# Side-chain substitutions in a minibinder against a Bacteroidales MPN domain-containing protein

Target sequence: MQIRSSQDIAKVMAVAFEDCMEHHEEVSVLFLNRQNRVLGISTISKGGMNEATVDIRIILQTALKVHSAGIALSHNHPAGTALPSSQDIELTRKIKMGCQAIGIDLLDHLIITSDSYSSFADEGLL

Starting binder, 73 residues: ISAAIFEQYRRLLAELKRRVAEALAKGRRRWGQIVLFQALSEEGVRPTFTTVDEGGRMREFDDAEEFLATLAQ

In silico complex, binder last:
Amino acid sequence: MQIRSSQDIAKVMAVAFEDCMEHHEEVSVLFLNRQNRVLGISTISKGGMNEATVDIRIILQTALKVHSAGIALSHNHPAGTALPSSQDIELTRKIKMGCQAIGIDLLDHLIITSDSYSSFADEGLL
Amino acid sequence: ISAAIFEQYRRLLAELKRRVAEALAKGRRRWGQIVLFQALSEEGVRPTFTTVDEGGRMREFDDAEEFLATLAQ
């Protein structure tokens, strides 16, 4: 499948959160080749977007191991809106810096709820 | 990637997460010390499993049962 928009990312990644959507936060990463085709999906955290549950080294190591050209982050907000927290923004910036350092694009970060999503790229937060 | 492959991914992920949680409860590792990666292609879903030690060293498994047994230690 080729990713053309944030909506394509949201459709794919919503599947990863079906079992936790209204219960707890999880973090998952979508891995893409140079043609924006899906290589695979990884579950990174059974918790929120914080350094205690998300290991940036694992994200970057996985991206390199599977020969990614780009990645998209996603996580769910069980009881909230699709608005990013300050922790979401801060950790996203660190991951972007890491991606830049190894020549991989951080294409987006999606926050997914049961009936909507938001995109860091669409909101100008990348 | 077809709708059939996404349905396969959905089912496999749900089952894998359940089994991993069960294995982690028996062992000493946490979710932050593993990577669950599922490669998606026209040929289907191919999972790989990885443990990560405190130094960041990765060990990869192709066999789910071996991986789960390791997590339960």

The site on the MPN domain-containing protein centred on a strand, L39 to T43, which paired with the binder's first strand. The binder's first helix lay against target V12, V15 and A16 and reached the acidic E18, D19 and E26. Its second and third strands met the target helix bearing I58, Q61 and K65.

All structures and binding outcomes here were predictions, with no experimental measurements behind them. Each candidate carried substitutions in the baseline, the best binder so far, and these were kept only if predicted binding improved.

## 1. K17->G/L36->T

Binder K17 formed salt bridges with target D19 and E26 and hydrogen-bonded to the A16 backbone, while binder L36 paired with the backbone of target T43. The predicted affinity conferred by these substitutions trailed that of the baseline. G17 made no stable contact, and the T36 backbone bonded to target S42 instead. Lost charge pairing or altered strand pairing could explain the decline.

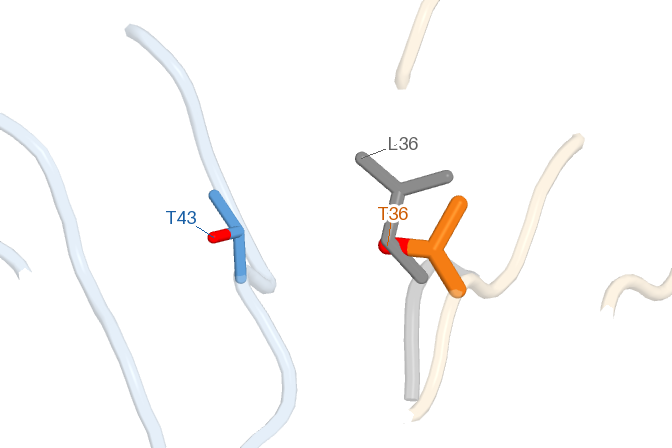
L36->T beside target T43, with the old side chain gray, the new one orange and the target blue. Throughout, dashed lines are the polar contacts of just the one model drawn; the discussion ignores those that don't recur across predictions.

## 2. I1->Q/T50->R

Binder I1 rested on target M1 and V38, and binder T50 grazed target K65. When the pair was introduced, predicted binding held steady. The binder shifted and Q1 disengaged, while R50 lay against target I58 and hydrogen-bonded to Q61 and T62. Repulsion from target K65 and the lost terminal packing may have offset these gains.

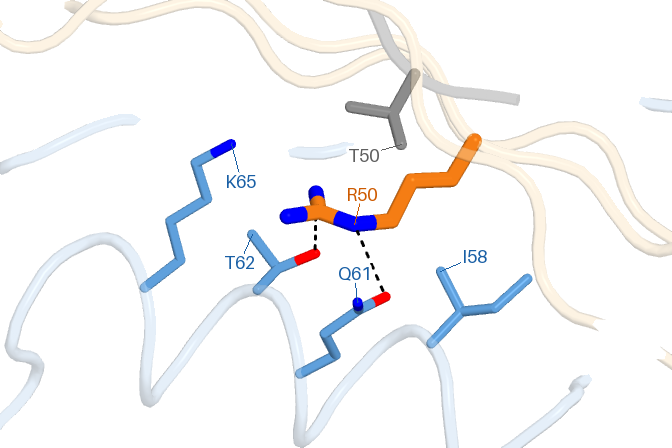
T50->R with target I58, Q61, T62 and K65.

## 3. V35->A/F37->H

Binder V35 lightly touched target S42, I58 and T62, while binder F37 nestled among target F31, G40, I41, S42 and V66. Engineered into the baseline, the substitutions greatly loosened predicted binding. No reliable bound arrangement emerged, so contacts could not explain the loss. Both changes reduced the nonpolar surface of the pairing strand, but this candidate did not separate their effects.

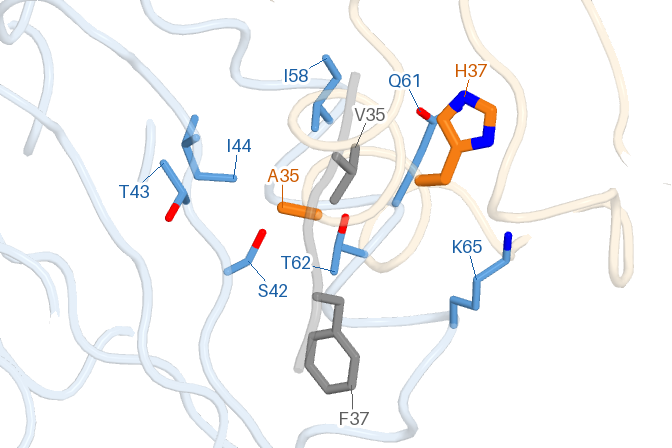
V35->A/F37->H laid onto the baseline pose, near target S42, T43, I44, I58 and T62.

## 4. F6->P/L40->A

Binder F6 contacted target M1 and V12; binder L40 contacted target V38 and I41 and paired with the L39 backbone. The computed affinity of this candidate fell below the baseline's. Neither new residue held a contact, and the shifted binder lost its backbone bond to target T43. Proline may have disturbed the helix, and alanine was probably too short to replace leucine's packing.

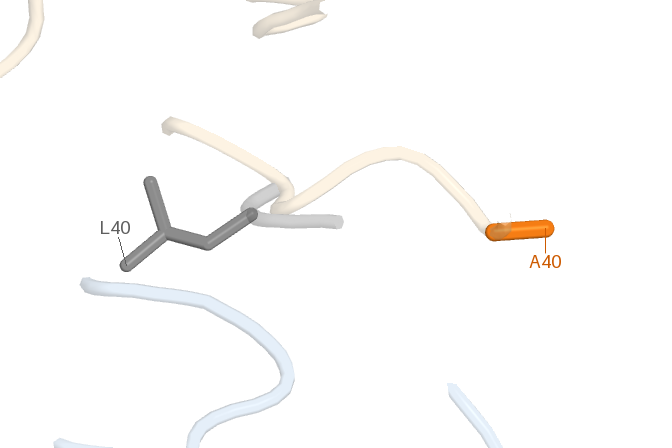
L40->A, with the old binder laid onto the new pose and no target residue close enough to draw.

## 5. E54->D/G56->H

Binder E54 brushed target R57, and the backbone of binder G56 hydrogen-bonded to target Q61. With both substitutions in place, modelled binding held steady. D54 had no lasting contact, while H56 lay against target R57 and hydrogen-bonded to it, apparently an even exchange of polar interactions.

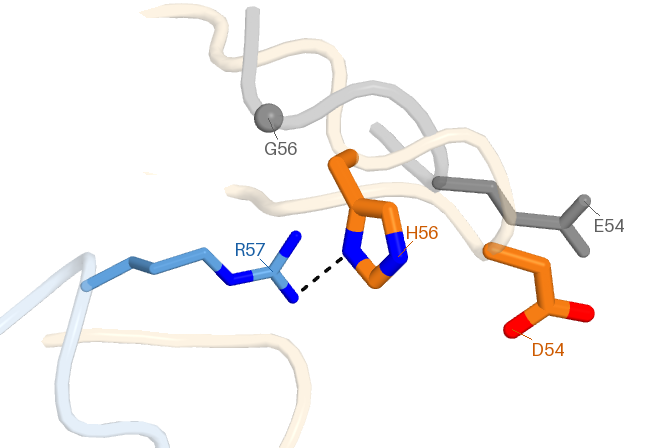
E54->D/G56->H beside target R57.

## 6. F37->Y/V52->L

Binder F37 occupied the patch around target F31 and V66, and binder V52 touched target I58. The two substitutions preserved predicted binding. Y37 kept the ring's contacts and added hydrogen bonds to the target backbone at L39 and G40, while L52 still met target I58. The new bonds may only have repaid the cost of removing the hydroxyl from water.

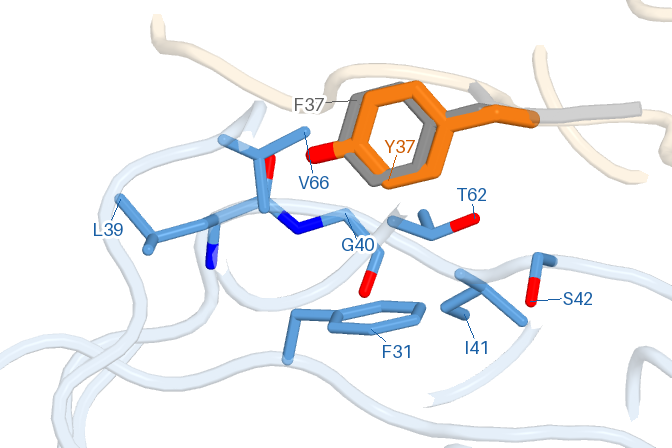
F37->Y among target F31, L39, G40, I41, S42, T62 and V66.

## 7. K17->F/E60->K

Binder K17 paired with target D19 and E26, and binder E60 with target K65. The predicted affinity conferred by the substitutions trailed the baseline's by a wide margin. F17 settled on target A16, I41 and T43, K60 disengaged, and the binder moved, losing its backbone bond to target T43. New hydrophobic contact seemingly could not replace the salt bridges on both flanks.

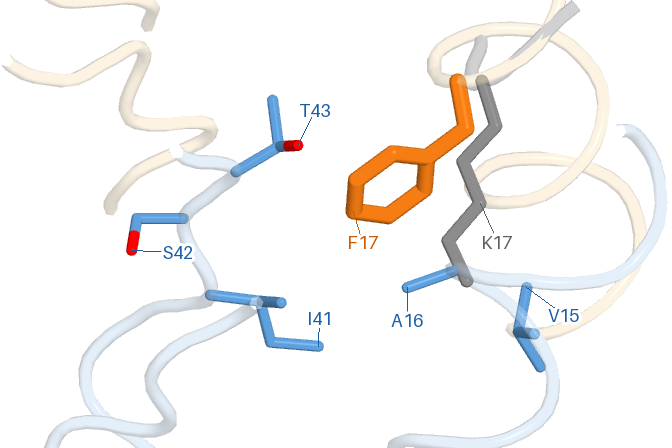
K17->F near target A16, I41 and T43, with the old binder laid onto the new pose.

## 8. R10->A/L40->R

Binder R10 touched target V15 and formed a salt bridge with E18, while binder L40 engaged target V38, L39 and I41. When the pair was introduced, predicted binding declined sharply. In the shifted complex, A10 kept only target V15, and R40 sat near the like-charged target R37. That repulsion probably compounded the loss of a salt bridge and of strand pairing.

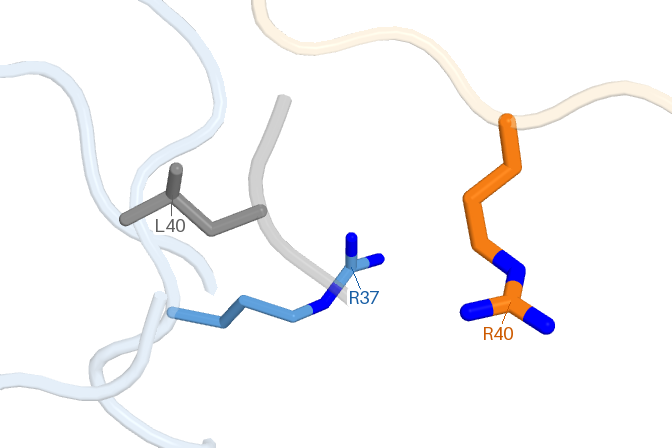
L40->R near target R37, with the old binder laid onto the new pose.

## 9. F37->H

Binder F37 lay against target F31, G40, I41, S42 and V66. Engineered into the baseline alone, F37->H greatly tightened predicted binding, and this candidate became the baseline.

H37 contacted target F31, G40 and T62 and hydrogen-bonded to S42. Backbone bonds also formed from binder I1 to target M1 and from binder W31 to target G47. A smaller, polar ring may suit this partly polar patch better than phenylalanine or tyrosine. The result implicated V35->A, alone or in combination with histidine, in the loss seen in candidate 3.

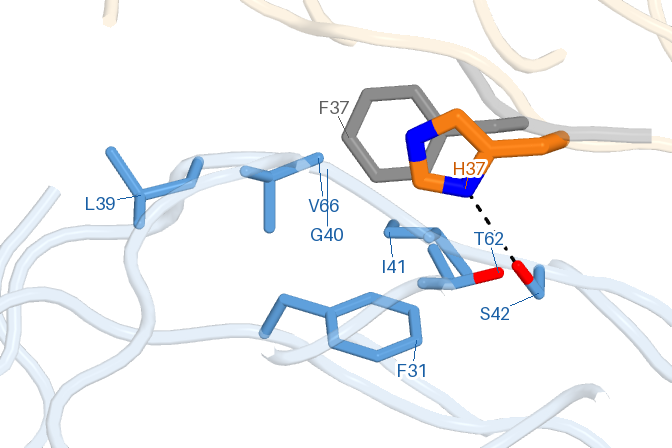
F37->H among target F31, L39, G40, I41, S42, T62 and V66.

## 10. K17->Y/L40->S

Binder K17 still bridged target D19 and E26, and binder L40 paired with target L39 and touched I41. The expected affinity of this candidate fell far below that of the new baseline. The binder moved, Y17 met target C20 and hydrogen-bonded to H24, and S40 held no contact. Loss of the salt bridges together with the bond at the strand's end was the likely cause.

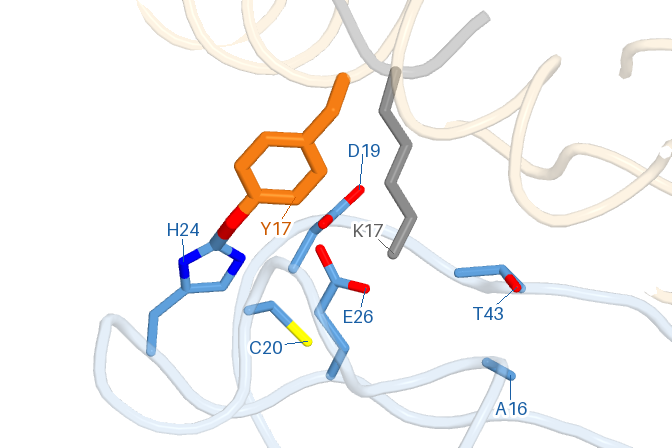
K17->Y with target A16, D19, C20, H24, E26 and T43.

## 11. L13->M/E60->M

Binder L13 touched target A16, while binder E60 hydrogen-bonded to target Q61 and formed a salt bridge with K65. When the methionines were introduced, predicted binding declined. M13 reached target T43, and M60 merely lay against target K65. The missing negative charge was a plausible cause, although the helix substitution may have contributed.

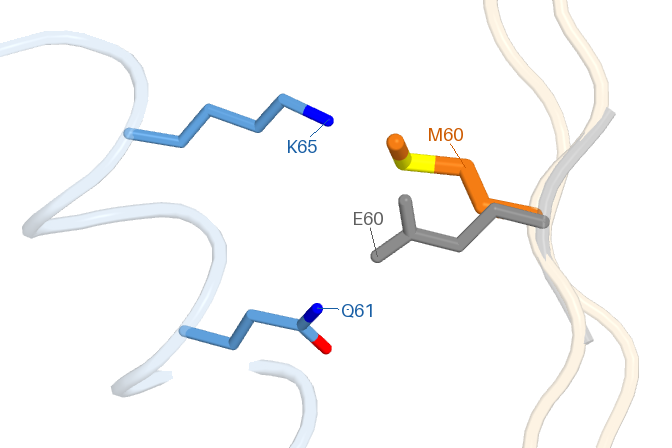
E60->M beside target Q61 and K65.

## 12. Q33->I

Binder Q33 contacted target I44, V54 and D55 and hydrogen-bonded to the T53 and D55 backbone. This single substitution greatly loosened modelled binding. I33 touched only target I58, and the displaced binder lost its backbone bonds to target M1 and G47. The glutamine amide probably held the binder against the target loop through bonds that isoleucine's side chain cannot make.

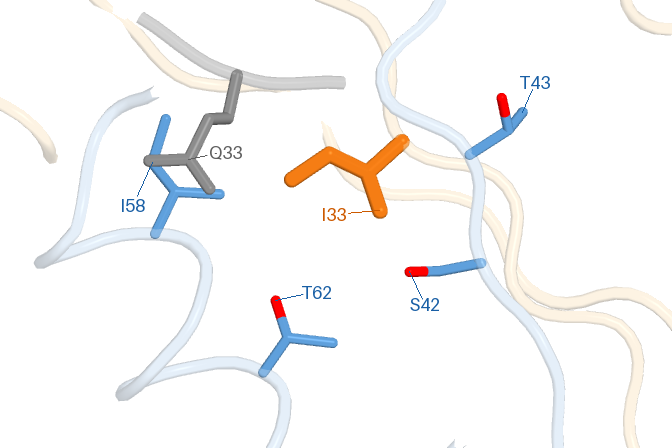
Q33->I near target S42, T43, I58 and T62, with the old binder laid onto the new pose.

## 13. Y9->F/R10->N

Binder Y9 rested on target V15 and I41, and binder R10 touched target V15 and paired with E18. The predicted affinity conferred by these substitutions roughly equalled the baseline's. F9 retained target I41 and N10 retained target V15, while binder T50 and M58 gained contact with target I58. The salt bridge appeared dispensable, or was offset by the new packing.

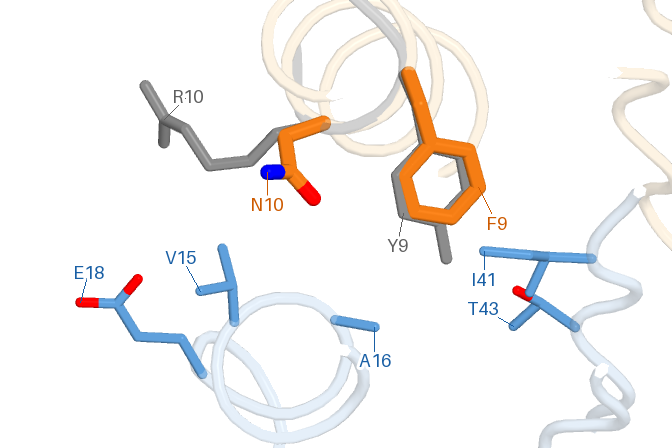
Y9->F/R10->N with target V15, A16, E18, I41 and T43.

## 14. F6->L/G56->A

Binder F6 covered target V12 and V15, and the backbone of binder G56 bonded to target R57. When both were replaced, computed binding declined. L6 reached only target V15, A56 scarcely met target R57, and the backbone bonds to target M1 and G47 disappeared. Leucine may have covered too little of the hydrophobic patch, or alanine may have restricted the backbone.

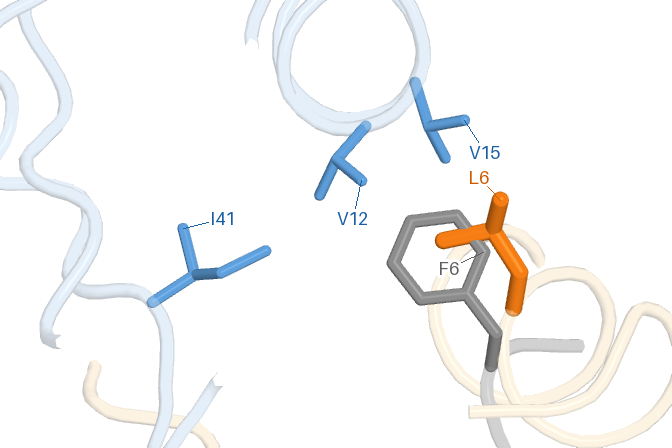
F6->L beside target V12, V15 and I41.

## 15. G32->R/R57->E

Binder G32 skimmed target S45, K46, G47, M49 and A52, while the binder's own R57 had no stable target contact. Engineered into the baseline, the pair tightened predicted binding, and both were carried forward with H37.

R32 lay against target M49 and A52, binder R30 gained target G48, and binder E57 stayed unengaged. Arginine's long aliphatic stem probably supplied packing that glycine could not, although an indirect contribution from E57 was not excluded.

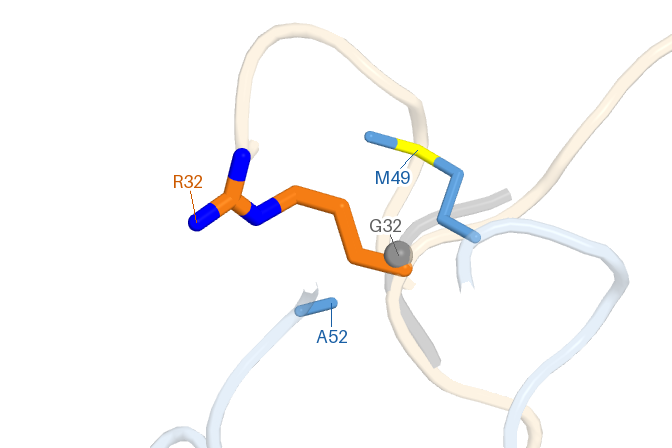
G32->R beside target M49 and A52.

## 16. I1->G/V35->I

Binder I1 touched target M1 and bonded to its backbone, and binder V35 contacted target I44 and I58. The modelled affinity of this candidate about matched the baseline's. G1 disengaged, binder F6 picked up target M1, and I35 kept valine's partners. The terminal contact seemed replaceable, and isoleucine apparently served as well as the similarly branched valine.

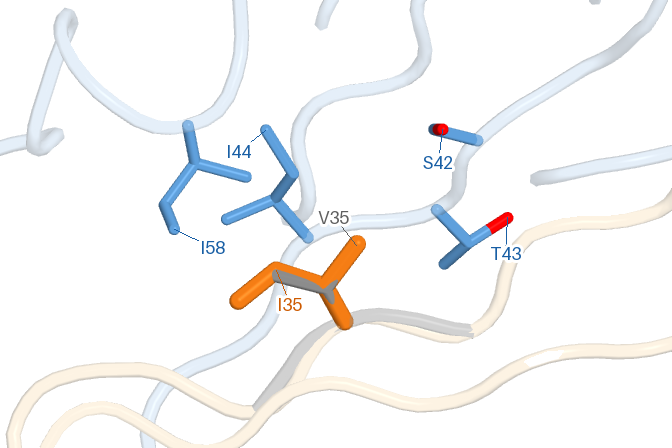
V35->I with target S42, T43, I44 and I58.

## 17. F6->Y/R29->F

Binder F6 lay on target V12 and V15, and binder R29 grazed target G47. When the substitutions were introduced, predicted binding declined. Y6 kept the ring's packing and hydrogen-bonded to the target backbone at K11 and V12. F29 found no steady partner, and binder R32 and Q33 lost target A52 and I58, respectively, suggesting a disturbance spreading from the binder loop.

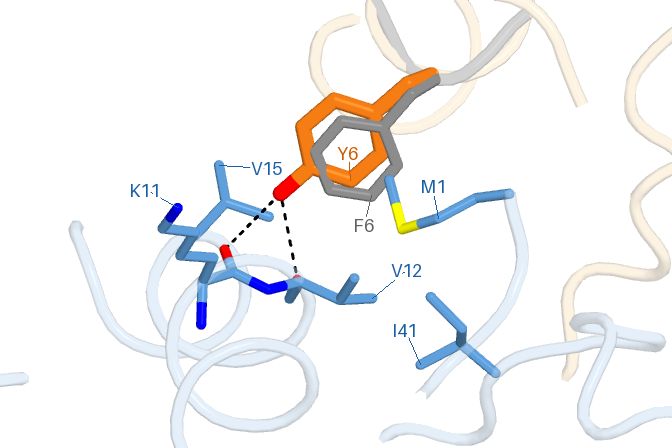
F6->Y with target M1, K11, V12, V15 and I41.

## 18. F6->Y

Binder F6, in contact with target V12 and V15, was replaced on its own. The substitution preserved predicted binding. Y6 again kept the packing and bonded to the target K11 and V12 backbone, without evident benefit. This pointed to R29->F, alone or combined with tyrosine, as the liability in candidate 17.

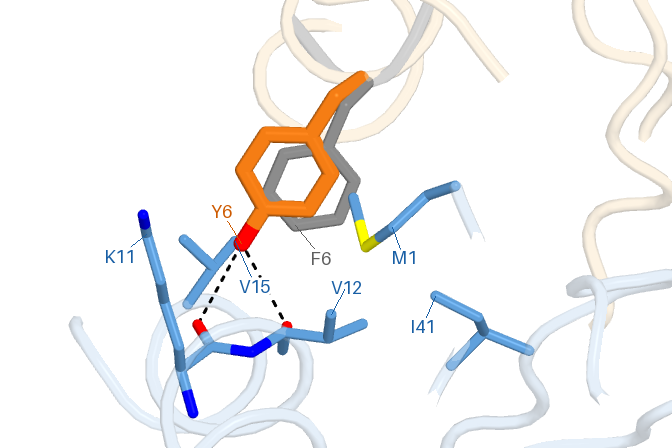
F6->Y beside target M1, K11, V12, V15 and I41.

## Final design and target preferences

Candidate 15 was the best overall. It carried G32->R/F37->H/R57->E and was predicted to bind far better than the starting design, with a confidently modelled interface.

Final sequence: ISAAIFEQYRRLLAELKRRVAEALAKGRRRWRQIVLHQALSEEGVRPTFTTVDEGGEMREFDDAEEFLATLAQ

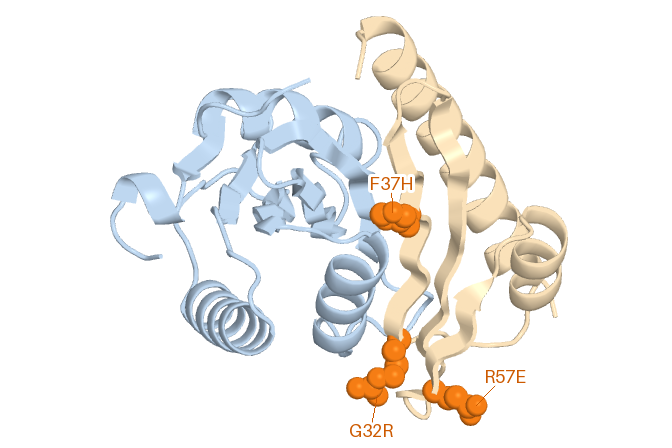
The final complex, with the target pale blue, the binder pale orange and side chains that differ from the start as orange spheres.

The predictions favored a binder strand whose I34, L36, Q38 and L40 paired with the target backbone at S45, T43, I41 and L39. The clearest side-chain preferences, each isolated by a single substitution, were a small polar ring at binder position 37 and a hydrogen-bonding glutamine at 33. Paired substitutions suggested valine or isoleucine at 35, leucine at 40, and a long side chain at 32, tested only as arginine alongside E57.

On the flanks, the models favored an aromatic ring at binder position 6 over target V12 and V15, lysine at 17 facing target D19 and E26, and glutamate at 60 facing target K65, again largely on paired evidence. Binder positions 1, 9, 10, 50, 52 and 54 tolerated the replacements tried, and extra hydrogen bonds alone did not ensure a predicted gain. The predictions argued against removing the salt bridges at 17 and 60, shrinking 35 or 40, placing a positive charge near target R37, and putting hydrophobic residues at 29 or 33.